The starting design is a 63-residue helical minibinder aimed at 6,7-dimethyl-8-ribityllumazine synthase from Caulochytrium protostelioides. Its first two helices and the loop between them lie across helices and strands of the target. Every structure and binding effect described here is computed, and none is measured.

Target: MTYIPGAIAEAKSSVLDRIPKDTPIHIVRTRWNPEIVNALVSGCRAQLEKRGMTHVVETTVSGCFELPYAAKIAIEKKAAAVVAIGVLIKGSTPHFDYIADATTHGLMKVQLTAGAPVIFGVLTCNTKDQAEARAGIAPDSHNHGTDWADAALEQIALRY

Starting design: QLSDEELMNRLFIQHDGFFFNEFAKFVREKGLTNITDGQYDEVVKEFLEKLRQDPEYAKFLNQ

Binder Phe12, Ile13, Phe20 and Phe23 cover a largely nonpolar surface around target Thr104 and Met108, while binder Val27, Ile35 and Tyr40 gather around target Leu112. Salt bridges join binder Asp16 to target Arg134 and binder Lys25 to target Glu154. Each mutant is built on, and compared with, the best design so far, called the reference. Substitutions are always in the binder.

The first mutant combines Asp16Thr and Phe20Tyr. Asp16, in the loop after helix 1, pairs with target Arg134, and Phe20 in helix 2 rests on target Thr104, Leu107, Met108 and Phe120. The mutant underperforms in silico and is dropped. It cannot be placed reliably on the target. Threonine has no charge to offer the arginine and tyrosine brings a hydroxyl to a greasy site, so either could be responsible.

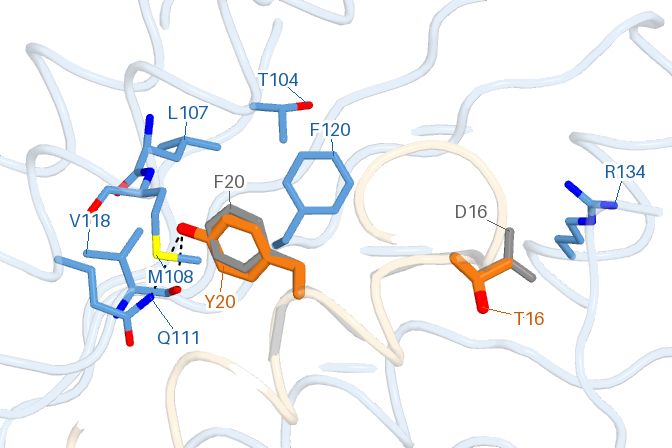
Phe20Tyr and Asp16Thr with target Met108, Phe120 and Arg134, showing old side chains in gray, new ones in orange and target residues in blue. Only one of the repeated predictions is pictured each time, with dashes for its possible hydrogen bonds; some don't hold up in repeat predictions, and the text doesn't count them.

Ala24Leu comes next, together with Ile35Leu. Ala24 in helix 2 sits against target Gln111, and the loop residue Ile35 against target Leu112. Computed binding goes down sharply, and the reference stays. With no dependable bound structure, the cause is a guess: leucine is much larger than alanine and may prop helix 2 away from the target.

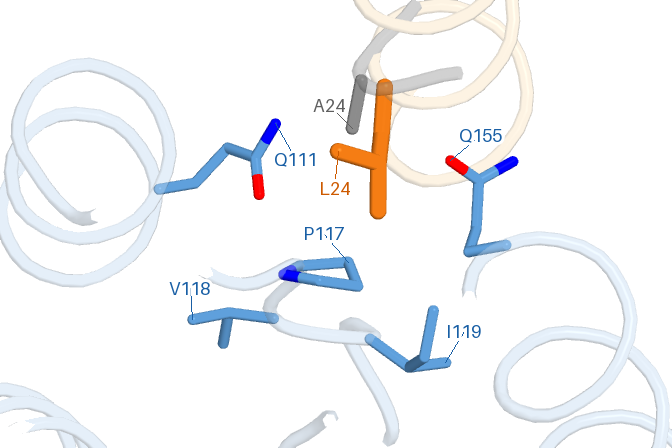
Ala24Leu beside target Gln111, Pro117 and Gln155.

Arg28Gln, Tyr40Phe and Tyr57Phe are made together. Arg28 in helix 2 hydrogen-bonds to target Gln111 and Gln155, Tyr40 in helix 3 leans on target Leu112, and Tyr57 in the tail grazes target Pro5. The result is a large predicted loss, and the binder's position becomes uncertain. Glutamine lacks arginine's reach and has fewer hydrogen-bond donors, which makes it a likely cause, though the two missing hydroxyls may also matter.

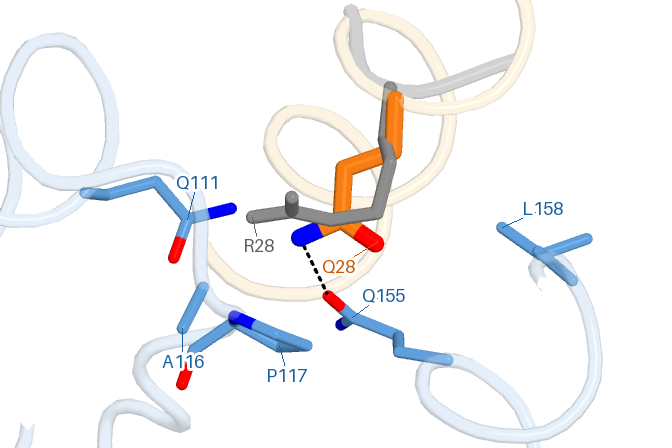
Arg28Gln among target Gln111, Pro117, Gln155 and Leu158.

Another mutant pairs Ile13Leu with Glu56Arg. Ile13 in helix 1 fits against target Ala100, Thr104 and Thr124, and Glu56 in the tail touches target Pro5. This one comes out behind in the prediction and is set aside. Leu13 keeps the backbone hydrogen bond to Thr124 but no longer nestles against it, and Arg56 makes no lasting contact. Binder Asn9 also shifts its hydrogen bond from target Asp101 to His105, suggesting that the differently branched leucine reseats helix 1.

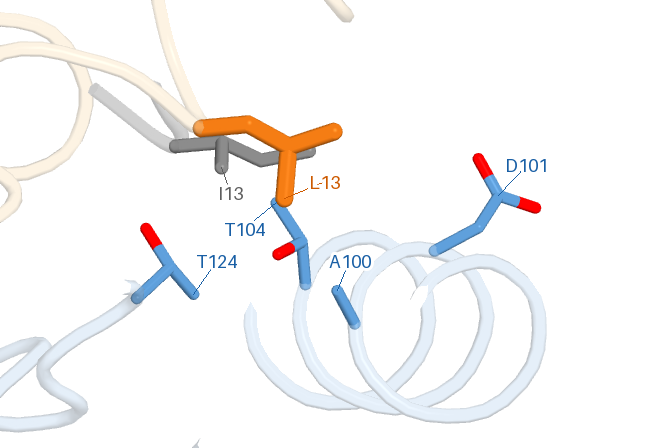
Ile13Leu with target Ala100, Asp101, Thr104 and Thr124.

Glu29Gln and Glu42Gln each replace an acid with its amide. Glu29 in helix 2 lies on target Leu158, whereas Glu42 in helix 3 has no regular partner on the target. The pair outperforms the reference in silico and is carried forward. Gln29 still lies on Leu158 and Gln42 remains free, so the contacts do not explain the gain. A neutral side chain may simply be more comfortable beside leucine.

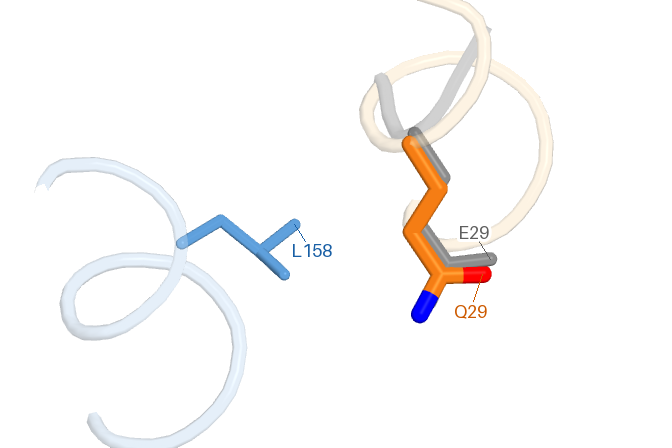
Glu29Gln next to target Leu158.

Phe12His and Tyr40Arg alter two aromatic residues, the first in helix 1 against target Thr104 and Met108, the second against target Leu112. The mutant falls far behind in the prediction and is discarded. No trustworthy binding mode emerges. Both replacements are more polar than the originals, and burying them against methionine and leucine would probably cost hydration without supplying new partners.

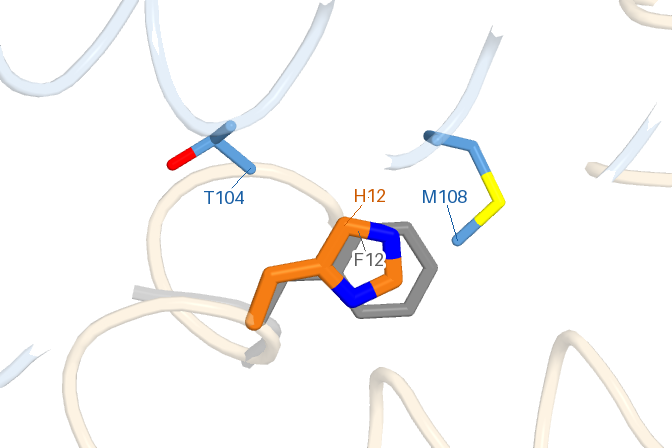
Phe12His facing target Thr104 and Met108.

Ala24Gly is tried with Glu56Arg. Ala24 has its methyl group against target Gln111, while Glu56 makes no persistent target contact in the current reference. Computed binding goes up, and both substitutions are kept. Gly24 only brushes target Gln111 and Gln155, and Arg56 stays clear of the target. Glycine usually destabilizes a helix, but here it might ease a tight approach, which would fit the earlier result with leucine. Its effect cannot be separated from the charge reversal at position 56.

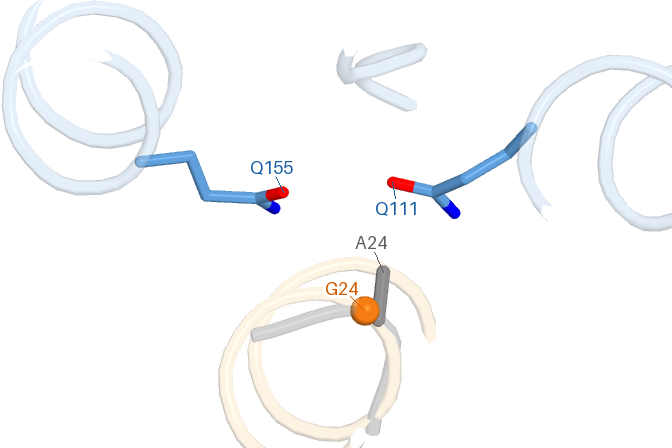
Ala24Gly near target Gln111 and Gln155.

The next mutant carries Asn9His and Thr33Val. Asn9 in helix 1 hydrogen-bonds to target Asp101, and Thr33, in the loop after helix 2, skims target Leu112. Predicted binding is essentially level, so the reference stands. His9 retains the hydrogen bond and lays its ring against target Asp101, Thr104 and His105, while Val33 remains marginal. The broader contact brings no clear benefit here.

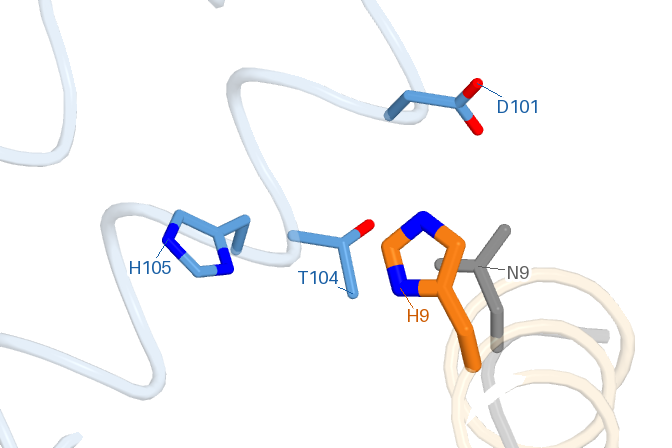
Asn9His with target Asp101, Thr104 and His105.

Lys25Leu is combined with Ile35Val. Lys25 in helix 2 forms its salt bridge with target Glu154 and rests on target Gln155, while Ile35 now only just reaches target Leu112. This mutant comes out ahead in the prediction and becomes the reference. Leu25 spreads across target Glu154, Gln155 and Leu158. Val35 settles on Leu112 with a hydrogen bond between their backbones, and binder Arg28 gains one to the backbone of target Gln111. A closer fit at these sites appears to outweigh the lost salt bridge.

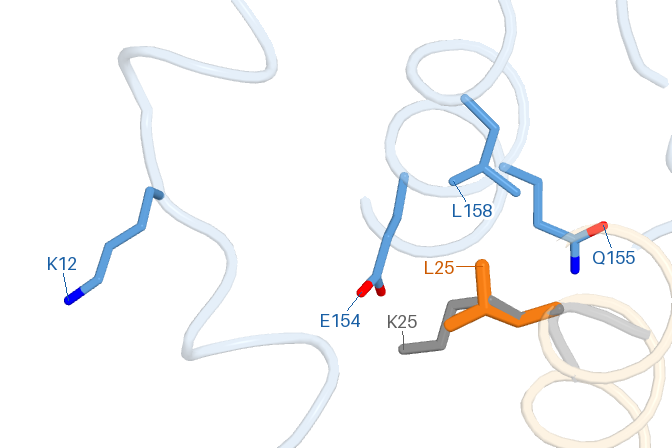
Lys25Leu with target Lys12, Glu154, Gln155 and Leu158.

Asp16Arg and Phe18Glu follow. Besides pairing with target Arg134, Asp16 contacts target Leu123 and His144, and its backbone hydrogen-bonds to target Trp148. Phe18 in helix 2 covers target Pro5. Computed binding drops steeply, and neither substitution is kept. The binder shifts, with Arg16 now pairing with target Asp101, Glu18 losing touch and binder Ile13 leaving target Ala100 and Thr104. Repulsion from Arg134 plausibly drives the move, and the new salt bridge does not appear to compensate.

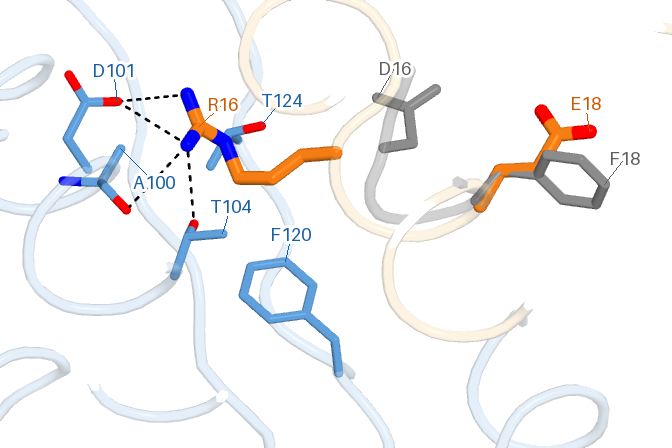
Asp16Arg and Phe18Glu with target Ala100, Asp101, Thr104, Phe120 and Thr124, the old binder laid onto the new pose.

Phe12Gln, Gly17His and Asp37Ser make up one mutant. Phe12 lies on target Thr104 and Met108, the loop residue Gly17 lightly touches target Phe120, and Asp37 in helix 3 has no stable target contact. A large predicted loss leaves the reference in place. The binder moves as His17 presses on target Phe120, Leu123 and Trp148, while Gln12 and Ser37 find no lasting partner. Helix 1 loses several contacts, perhaps because His17 acts as a wedge, or because glutamine cannot replace the phenyl ring.

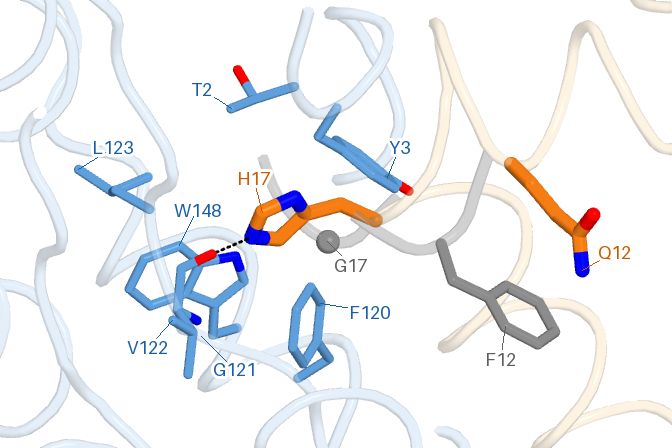
Gly17His and Phe12Gln with target Phe120, Val122, Leu123 and Trp148.

Met8Ala is now tested alongside Asn9His and Thr33Val. Met8 in helix 1 does not regularly meet the target, Asn9 bonds to target Asp101, and Thr33 grazes target Leu112 and Gly115. The three give a predicted gain and are adopted. His9 hydrogen-bonds to both target Asp101 and His105, while Ala8 stays off the interface and Val33 at its edge. Binder Tyr40 picks up target Met108, and binder Phe12 lets go of target Thr104. The second His9 bond may help, but the difference from the earlier neutral result could reflect Ala8, the changed reference, or both.

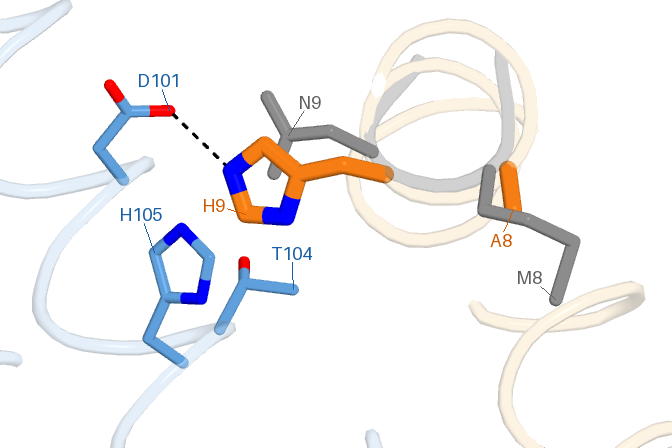
Asn9His and Met8Ala with target Asp101, Thr104 and His105.

Phe12Met is paired with Asn34Glu. Phe12 now rests on target Met108 alone, and the loop residue Asn34 shares a backbone hydrogen bond with target Leu112. The mutant underperforms in silico and is not retained. Met12 still reaches Met108, but Glu34 gives up the backbone bond and lies against target Thr113. Binder Ile13 loses target Ala100 and binder Tyr40 loses Met108, hinting that the flexible methionine, the altered loop or both loosen the fit.

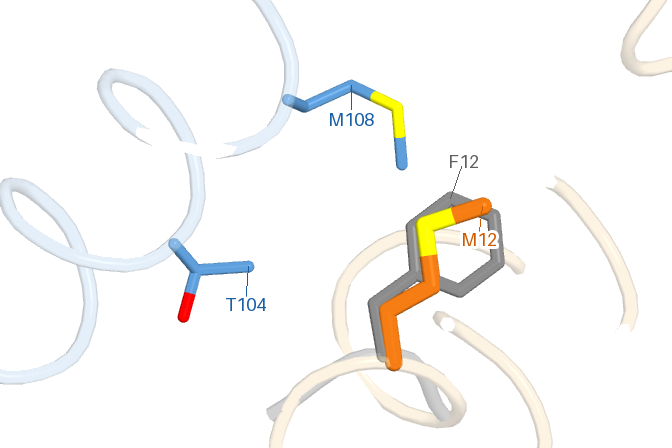
Phe12Met beside target Thr104 and Met108.

Gln14Ile, Phe19Trp and Tyr57Arg lie near the target's N-terminal segment. The loop residue Gln14 skims target Met1 and Thr124, while Phe19 in helix 2 and Tyr57 both touch target Ile4. Computed binding goes down by a wide margin, and the mutant is dropped. Trp19 stays on Ile4, Ile14 has no consistent contact, and Arg57 merely brushes target Ala7. Farther away, binder His9 and Arg28 lose their hydrogen bonds to target His105 and Gln155, respectively. Less cover for Ile4 may contribute, but the local contacts hardly explain so large a loss.

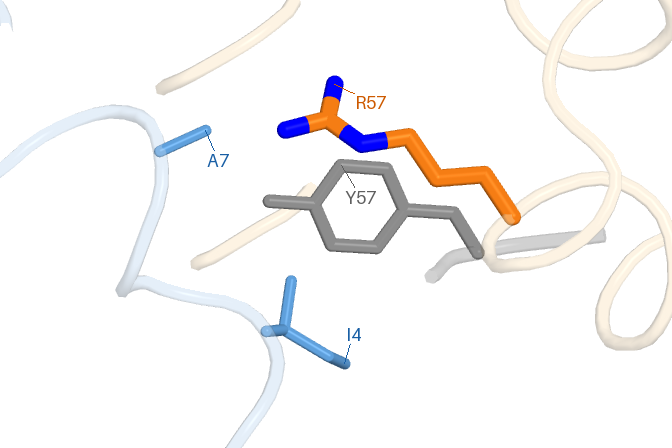
Tyr57Arg near target Ile4 and Ala7.

Ile13His, Gly17Phe and Gly24Leu are introduced together. Ile13 fits among target Ala100, Thr104 and Thr124, Gly17 just meets target Phe120, and Gly24 lies close to target Gln111 and Gln155. This mutant trails far behind in the prediction and is rejected. Its bound arrangement is too uncertain to read. Crowding at either glycine would agree with the earlier enlargements there, and polar histidine may be a poor stand-in for isoleucine.

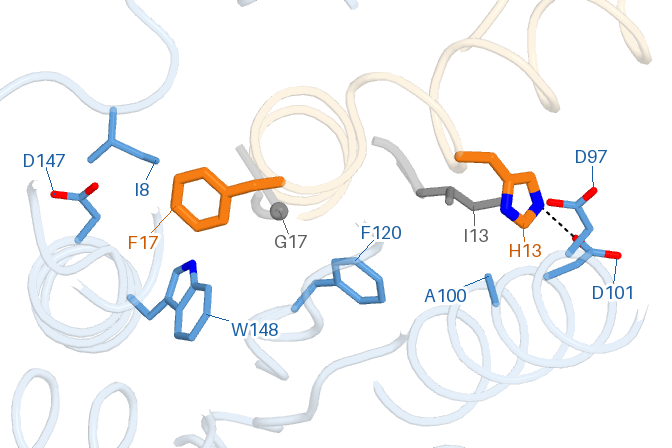
Ile13His and Gly17Phe with target Ala100, Asp101, Phe120 and Trp148.

His9Arg, His15Tyr and Asp16Trp change helix 1 and the following loop. His9 bonds to target Asp101 and His105, His15 touches target Ile4, and Asp16 pairs with target Arg134. The predicted loss is large, so the reference is unchanged. Arg9 forms a salt bridge with Asp101 but gives up the ring's other contacts, and Tyr15 stays on Ile4. Trp16 lies against target Thr2 and Arg134, without the salt bridge or the backbone bond to target Trp148. As in the other mutants at position 16, losing aspartate is a likely contributor.

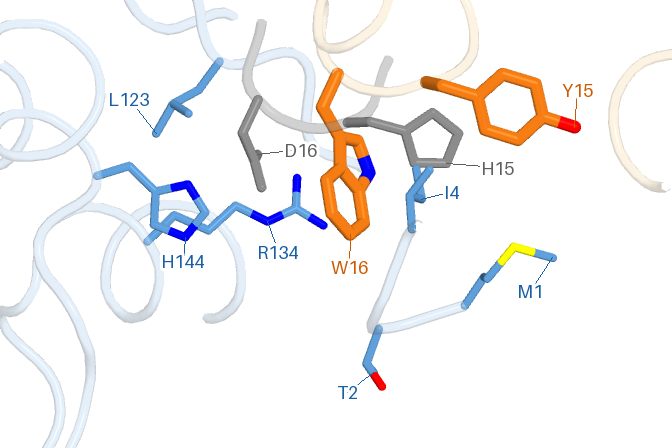
Asp16Trp and His15Tyr with target Thr2, Ile4, Leu123, Arg134 and His144.

Phe20Leu and Arg28Asn shorten two side chains on helix 2. Phe20 contacts target Thr104, Leu107, Met108 and Phe120, while Arg28 hydrogen-bonds to target Gln155 and the backbones of target Gln111 and Ala116. The pair underperforms badly in silico and is discarded. The modelling yields no convincing complex. Leucine probably cannot match the shape of the phenyl ring, and asparagine is likely too short to span arginine's partners.

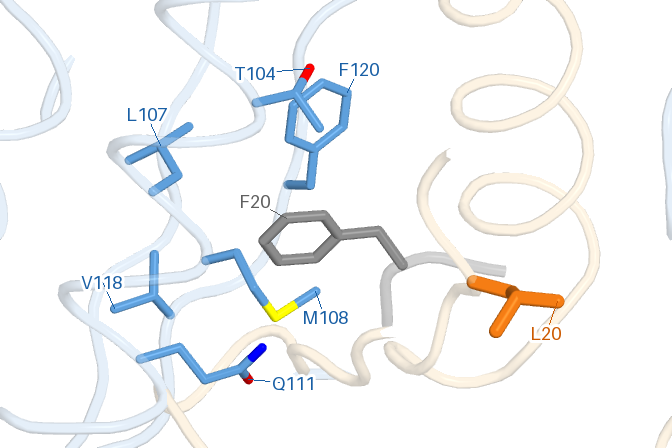
Phe20Leu with target Thr104, Leu107, Met108 and Phe120, the mutant laid onto the earlier design's pose.

Gly17Ala, Phe20Trp and Asn21Glu all lie near target Phe120. Gly17 grazes it, Phe20 sits against it, and Asn21 in helix 2 hydrogen-bonds to its backbone and touches target Ile119. Computed binding falls heavily, and none of the three is kept. Again there is no reliable placement. Alanine and tryptophan may overcrowd the site, while glutamate lacks asparagine's hydrogen-bond donor and brings negative charge toward target Glu154.

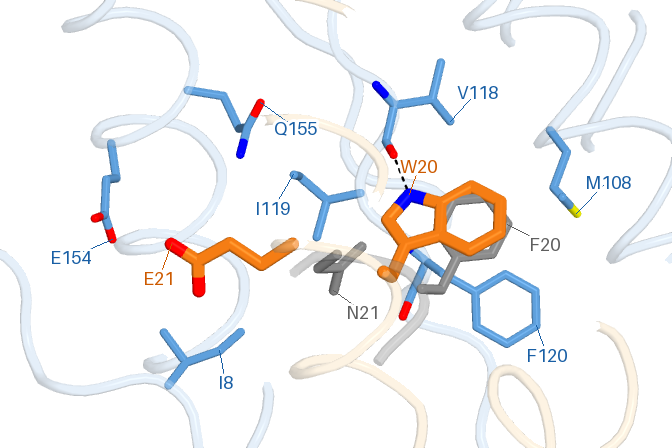
Phe20Trp and Asn21Glu with target Met108, Ile119, Phe120 and Glu154.

The best design overall carries Met8Ala, Asn9His, Ala24Gly, Lys25Leu, Glu29Gln, Thr33Val, Ile35Val, Glu42Gln and Glu56Arg. It comes out far ahead of the start in the prediction, and its interface is modelled with confidence.

Final design: QLSDEELAHRLFIQHDGFFFNEFGLFVRQKGLVNVTDGQYDQVVKEFLEKLRQDPRYAKFLNQ

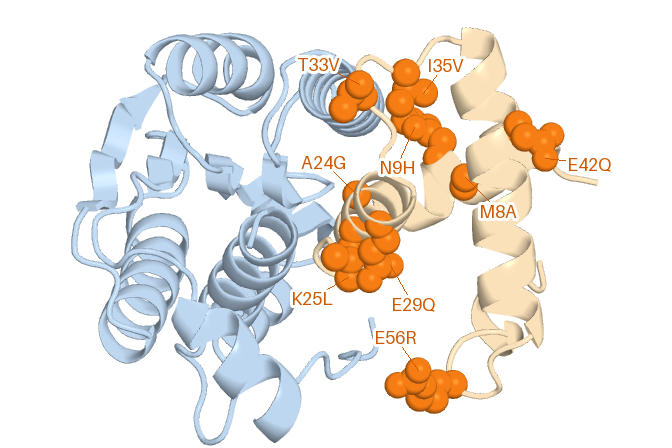
The whole final complex, with the target pale blue, the binder pale orange and side chains that differ from the start as orange spheres.

For this target, the predictions favor a nonpolar center of well-matched shapes: binder Phe12, Ile13, Phe20 and Phe23 over the surface around target Thr104 and Met108, with binder Val27, Val35 and Tyr40 around target Leu112. They also favor specific polar anchors, namely binder Asp16 at target Arg134, binder Asn21 at the backbone of target Phe120, and the long binder Arg28 reaching target Gln111, Ala116 and Gln155. At the edges, the favored design has His9 against target Asp101 and His105, and uncharged Leu25 and Gln29 beside target Leu158.

The predictions argue against enlarging binder Gly17 or Gly24, adding polarity at binder positions 12, 13 or 20, swapping Phe20 for a larger or smaller residue, shortening Arg28, and removing the negative charge at position 16. Since every mutant changes several residues, these preferences are inferred from combinations and remain unproven for any single substitution.